Student: Which surface of the target, a thiamine-binding protein domain-containing protein, does this antibody Fv cover?

Target: MALLVQLRVIPIGVGTSLSGYVARVVDVLRRRGVKYVLGPMSTSLEVRDFGELAELLREVVDVLKGKGVQRIAIDVSIDTRFDKESTLERKVASVKEKLKQGGKS

Starting binder: VH: QVQLVQSGAEVKKPGASVKVSCKASGYTFTDSQIHWVRQAPGQGLEWVGWISGKYDSLFYAQKFRGRVTMTRDTSISTAYMELSRLRSDDTAVYYCARRYFYYDTATSYLDPWGRGTLVTVSS VL: QAVLTQPPSVSGAPGQRVTISCTGSSSNIGAGNGVHWYQQLPGTAPKLLIYENDERPSGVPDRFSGSKSGTSASLAITGLQAEDEADYYCQSDGLFGTELVFGGGTQLTVL

Tutor: Mainly an arginine-rich helix and the loop and strand after it. The heavy chain (HC) covers target Arg24, Arg30, Arg31 and Arg32, while the light chain (LC) meets target Lys35 to Val37. Numbering is sequential along each chain, without an antibody scheme. None of these binders has been made or assayed, so structures and outcomes alike are predictions.

Student: With the start as the baseline, what does HC W50L+Y55N+F101Q do?

Tutor: HC Trp50 rests on target Gly33, and HC Phe101 on target Arg30 and Arg31. HC Tyr55 lies against target Arg31 and Arg32 and hydrogen-bonds to Glu59. Predicted affinity falls sharply, and no reliable pose emerges. Losing three rings probably strips away packing, though the blame cannot be divided.

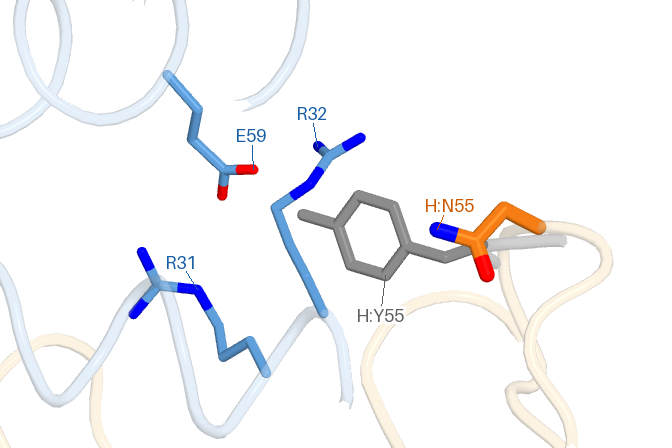
HC Y55N overlaid on the baseline pose by target Arg31, Arg32 and Glu59, with the old side chain gray, the new orange and target residues blue. Throughout, dashed lines are the polar contacts of just the one model drawn; a bond that most other predictions lack is treated as absent in the text.

Student: And HC F101W alone?

Tutor: This replaces the ring on target Arg30 and Arg31. The modelled interface deteriorates badly, leaving the pose uncertain. The larger indole may not fit against those arginines.

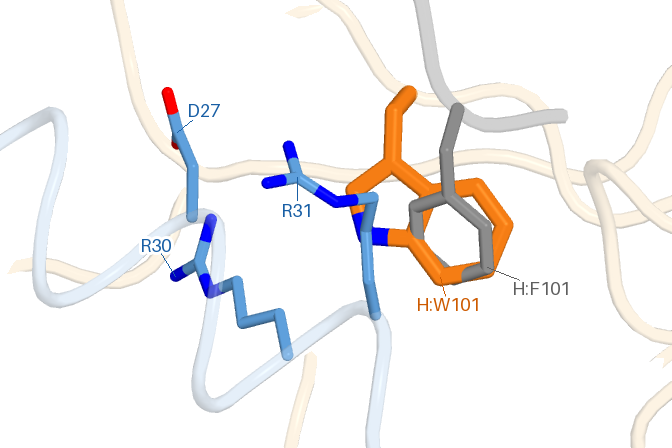
HC F101W overlaid on the baseline pose by target Asp27, Arg30 and Arg31.

Student: What about HC Y55K, at the tyrosine touching target Arg31, Arg32 and Glu59?

Tutor: Predicted affinity falls steeply, with no dependable pose. Lysine could pair with the glutamate, but it probably loses the ring's packing and brings positive charge near the arginines.

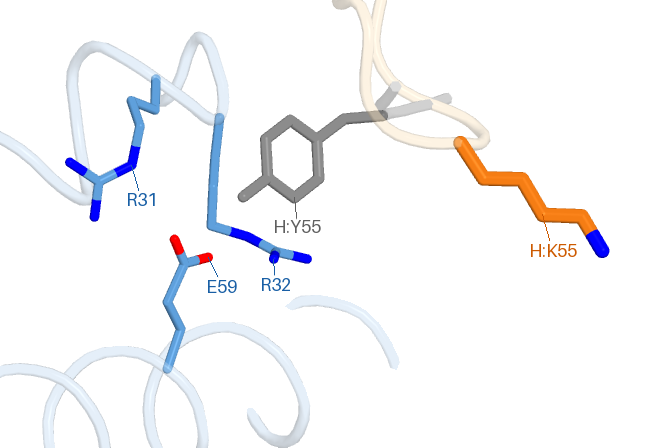
HC Y55K with target Arg31, Arg32 and Glu59.

Student: How does HC Y55Q+T105H + LC F96N fare?

Tutor: Besides the same tyrosine, it replaces HC Thr105, which grazes target Asp27, and LC Phe96, which nestles among target Lys35, Val37, Leu88 and Glu89 and pairs backbones with Tyr36. The modelled interface deteriorates severely, and no pose is trustworthy. I suspect the lost rings, but no replacement is isolated.

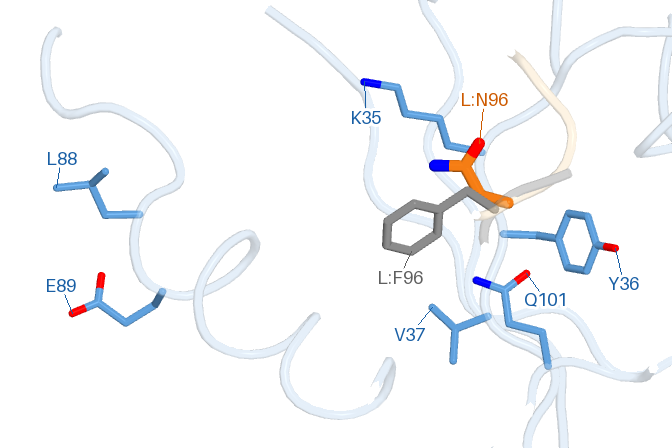
LC F96N with target Lys35, Tyr36, Val37, Leu88 and Glu89.

Student: What happens with HC D104F+T105S?

Tutor: HC Asp104 has a backbone hydrogen bond with target Arg24, and HC Thr105 skims target Asp27. Predicted affinity falls, and the placement is uncertain. Removing an acid beside a basic surface may contribute.

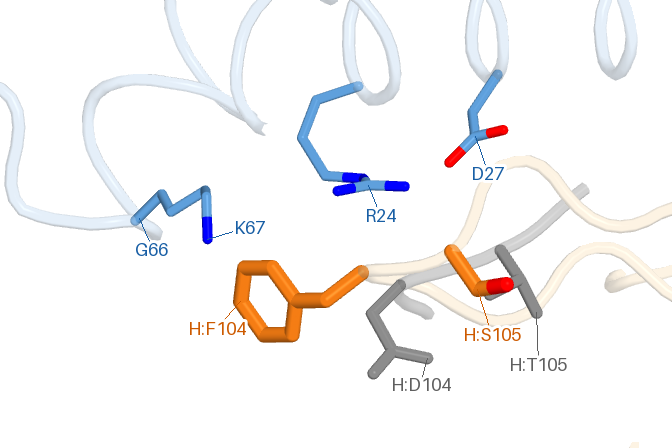
HC D104F+T105S with target Arg24, Asp27, Gly66 and Lys67.

Student: And HC F101D, putting an acid where the ring meets target Arg30 and Arg31?

Tutor: There is a large fall in predicted affinity, without a reliable pose. Opposite charge apparently cannot substitute for a flat face against the arginines.

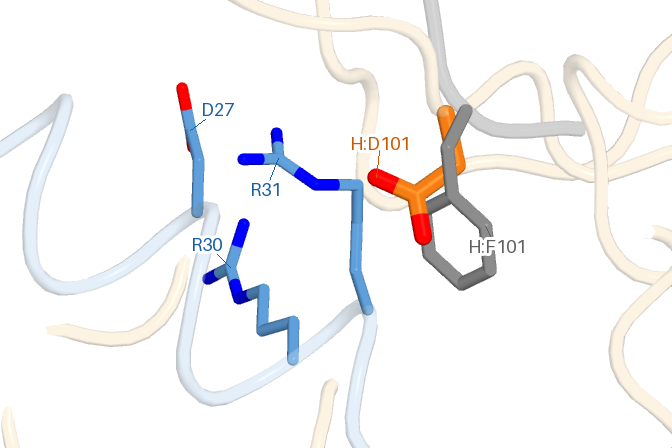
HC F101D with target Asp27, Arg30 and Arg31.

Student: How about HC F101M, against the same arginines?

Tutor: The modelled interface deteriorates, though less than with tryptophan or aspartate, and the pose is again unresolved. Flexible, nonpolar methionine may preserve some of phenylalanine's packing.

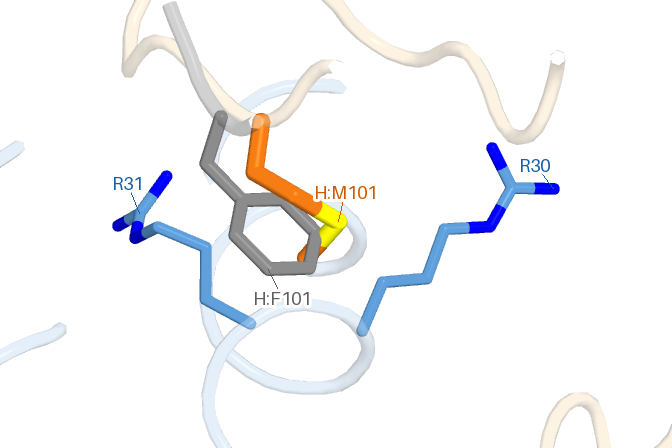
HC F101M with target Arg30 and Arg31.

Student: What does HC Y103R do?

Tutor: HC Tyr103 leans on target Lys67. With arginine, predicted affinity rises, and this candidate becomes the baseline. HC Arg103 holds no steady contact itself. However, HC Asp31 gains a backbone hydrogen bond with target Arg31, and HC Ala106 trades its bond with target Asp27 for packing against Ala23 and Val26. The benefit may come from the loop resettling.

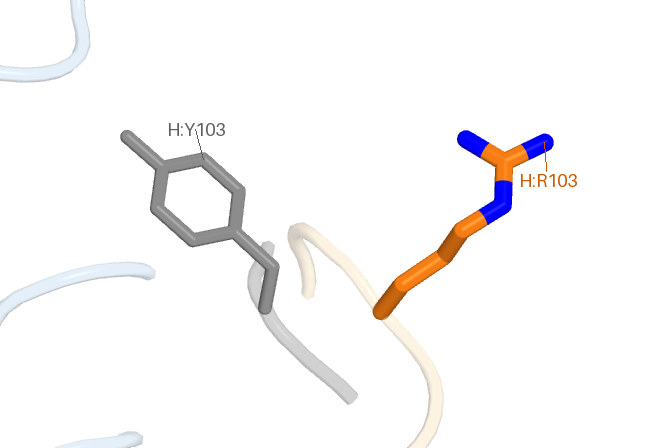
HC Y103R, with the earlier binder overlaid on the candidate's pose.

Student: And LC T98V, where threonine rests against target Lys35?

Tutor: Predicted affinity is essentially unchanged, so the baseline stays. Valine keeps that contact, suggesting the hydroxyl matters little. Elsewhere, HC Arg103 picks up a backbone hydrogen bond with target Arg24.

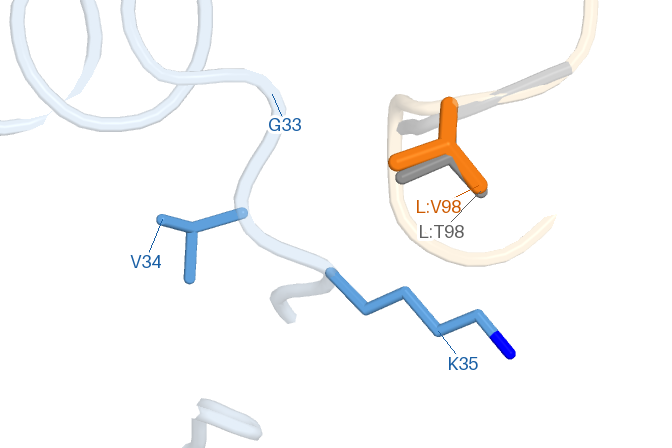
LC T98V with target Gly33, Val34 and Lys35.

Student: What of HC R99Q+D104Q + LC D93Q?

Tutor: In this baseline, HC Arg99 sits near the like-charged target Arg30, which forms a salt bridge with LC Asp93. HC Asp104 bridges to target Arg24. The modelled interface deteriorates. HC Gln99 has no stable contact, HC Gln104 moves to target Arg31, and LC Gln93 only brushes target Arg30, which also loses its contacts with HC Gln33 and Phe101. The lost salt bridges probably outweigh any relief from repulsion.

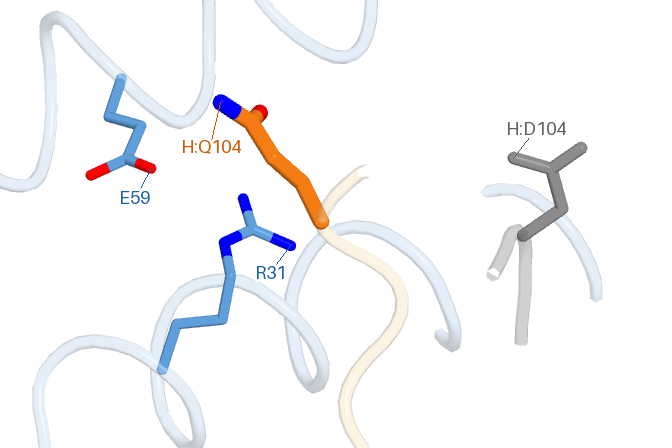
HC D104Q by target Arg31 and Glu59, with the baseline overlaid on the candidate's pose.

Student: What if HC R99G alone removes that positive charge near target Arg30?

Tutor: Predicted affinity falls a long way, and no credible pose remains. The contacts don't explain this. Arginine may support the loop's shape, or glycine may make it too flexible.

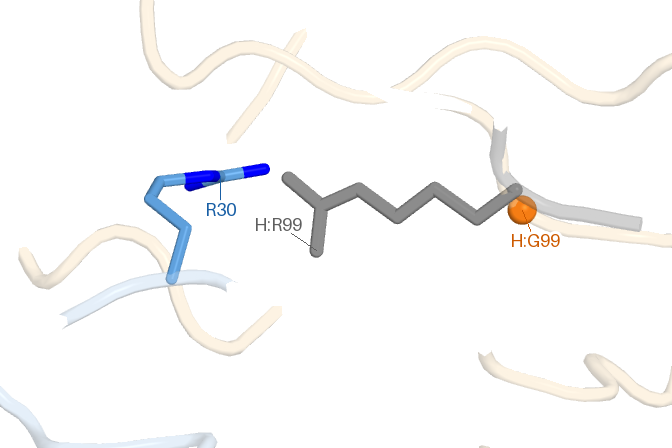
HC R99G with target Arg30.

Student: And HC D104Q + LC G97L?

Tutor: HC Asp104 pairs with target Arg24, while LC Gly97 scarcely reaches target Tyr36. The modelled interface deteriorates greatly, with no settled pose. Lost charge pairing could matter, as could leucine straining a turn that suits glycine.

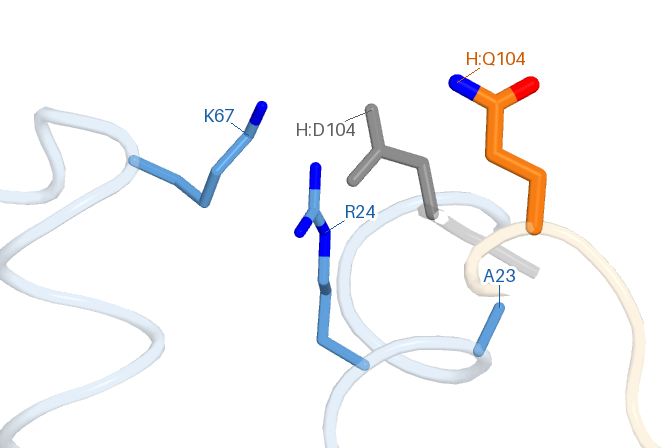
HC D104Q overlaid on the baseline pose by target Ala23, Arg24 and Lys67.

Student: How does HC S57K+D104E + LC T98V compare?

Tutor: HC Ser57 hydrogen-bonds to the backbone of target Arg32, HC Asp104 bridges to target Arg24, and LC Thr98 touches target Lys35. The modelled interface improves, and all three replacements enter the baseline. HC Lys57 forms a salt bridge with target Glu52, despite nearby Arg48. HC Glu104 merely grazes target Ala23, and LC Val98 covers target Gly33 and Lys35. Since valine alone is neutral, the new bridge is a plausible cause, though not an isolated one.

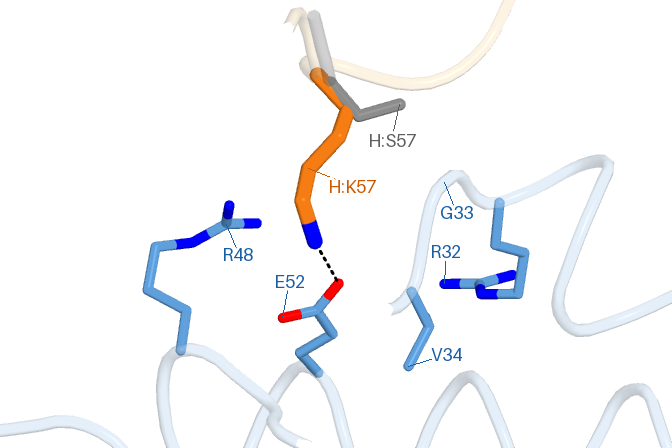
HC S57K with target Arg32, Arg48 and Glu52.

Student: What about HC Y55K+F59Q + LC F96W?

Tutor: HC Tyr55 still meets target Arg31, Arg32 and Glu59, HC Phe59 now just brushes target Lys35, and LC Phe96 occupies the patch around target Val37 and Leu88. Predicted affinity falls heavily. LC Trp96 and HC Gln59 keep similar contacts, while HC Lys55 bridges to target Glu55 but sits near the like-charged Arg32. HC Y55K is the likeliest culprit, given its effect alone.

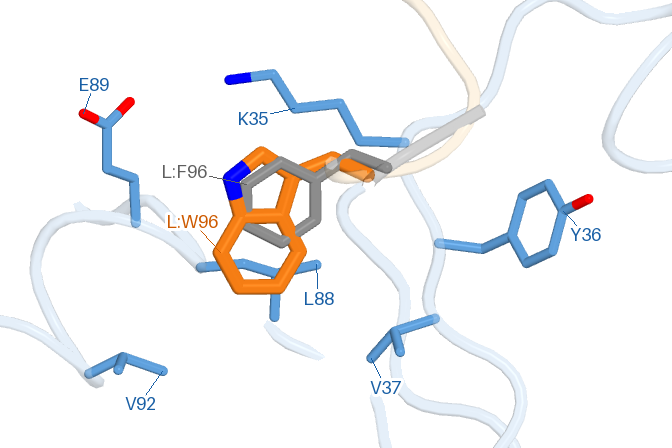
LC F96W with target Lys35, Tyr36, Val37, Leu88 and Glu89.

Student: And HC F101Y?

Tutor: HC Phe101 lies on target Arg30 and Arg31, here with a backbone hydrogen bond to the latter. With the hydroxyl added, predicted affinity falls. Tyrosine keeps only the packing on target Arg31, and HC Asp31 and Gln33 lose their hydrogen bonds, although others form elsewhere. Even this small addition seems to shift the ring.

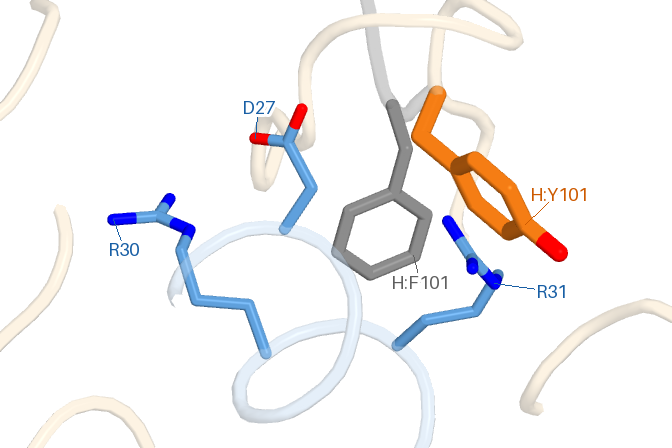
HC F101Y with target Asp27, Arg30 and Arg31.

Student: What does HC Q33H+Y102D give?

Tutor: HC Gln33 hydrogen-bonds to the backbone of target Arg30, and HC Tyr102 has no consistent contact. Predicted affinity rises, making this the baseline. HC His33 lies against target Arg31 and bonds to its backbone, while HC Asp102 skims target Asp27. HC Glu104 gains a salt bridge with target Lys67 and a backbone hydrogen bond with Arg24, though HC Asp31 and Ala106 lose backbone bonds. Either the new ring's packing or extra negative charge near a basic helix could be responsible.

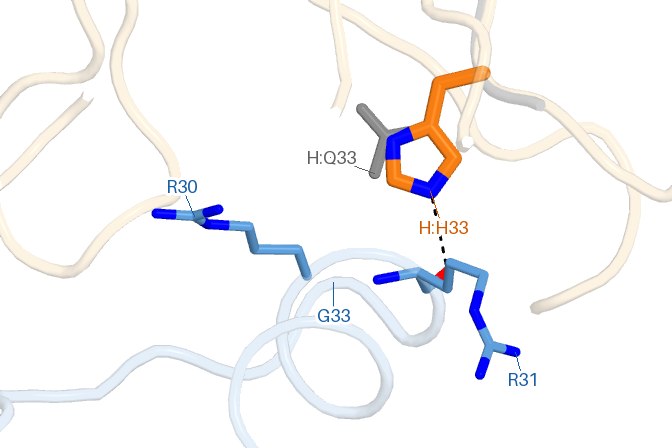
HC Q33H with target Arg30, Arg31 and Gly33.

Student: How about HC Y55E + LC G97Y?

Tutor: HC Tyr55 rests on target Arg31 and Arg32, and LC Gly97 lightly touches target Tyr36. The modelled interface deteriorates drastically. HC Glu55 bridges to target Arg32 but leaves Arg31 and approaches the target's own Glu55. LC Tyr97 presses against target Tyr36, while LC Asp93 loses its bridge to target Arg30. Lost ring packing and a displaced LC loop may both contribute.

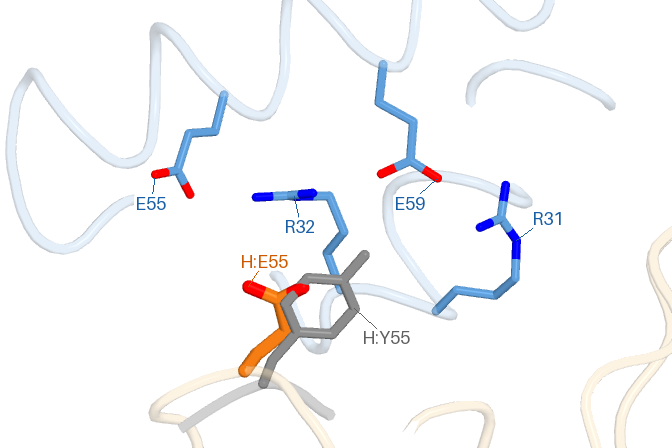
HC Y55E with target Arg31, Arg32, Glu55 and Glu59.

Student: Which candidate ranks highest overall?

Tutor: The one carrying HC Q33H+S57K+Y102D+Y103R+D104E + LC T98V, whose predicted affinity is far above the start's and whose pose is modelled with confidence.

Its sequence: VH: QVQLVQSGAEVKKPGASVKVSCKASGYTFTDSHIHWVRQAPGQGLEWVGWISGKYDKLFYAQKFRGRVTMTRDTSISTAYMELSRLRSDDTAVYYCARRYFDRETATSYLDPWGRGTLVTVSS VL: QAVLTQPPSVSGAPGQRVTISCTGSSSNIGAGNGVHWYQQLPGTAPKLLIYENDERPSGVPDRFSGSKSGTSASLAITGLQAEDEADYYCQSDGLFGVELVFGGGTQLTVL

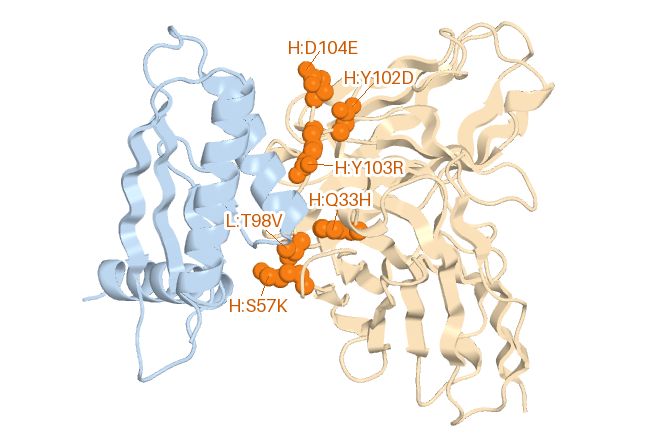
The whole final complex, with the target pale blue, the binder pale orange and side chains that differ from the start as orange spheres.

Student: So what does this target want from a binder?

Tutor: The predictions favor rings against its arginines: HC Phe101 on target Arg30 and Arg31, and HC Tyr55 on target Arg31 and Arg32. HC Trp50 covers target Gly33, and LC Phe96 fills the patch around target Val37 and Leu88, though neither is varied alone.

Around that core, they favor charge pairs: LC Asp93 with target Arg30, HC Glu104 with target Lys67, and HC Lys57 with target Glu52. The support for these, and for HC His33, comes from combined replacements. Arginine is preferred to tyrosine at HC 103, while LC 98 accepts threonine or valine.

They disfavor swapping the central rings for charged side chains, even complementary ones, and at HC 101 even tyrosine, tryptophan or methionine. Glycine at HC 99 ranks poorly too, as do the combinations that put bulk at LC 97 or remove the acid at HC 104.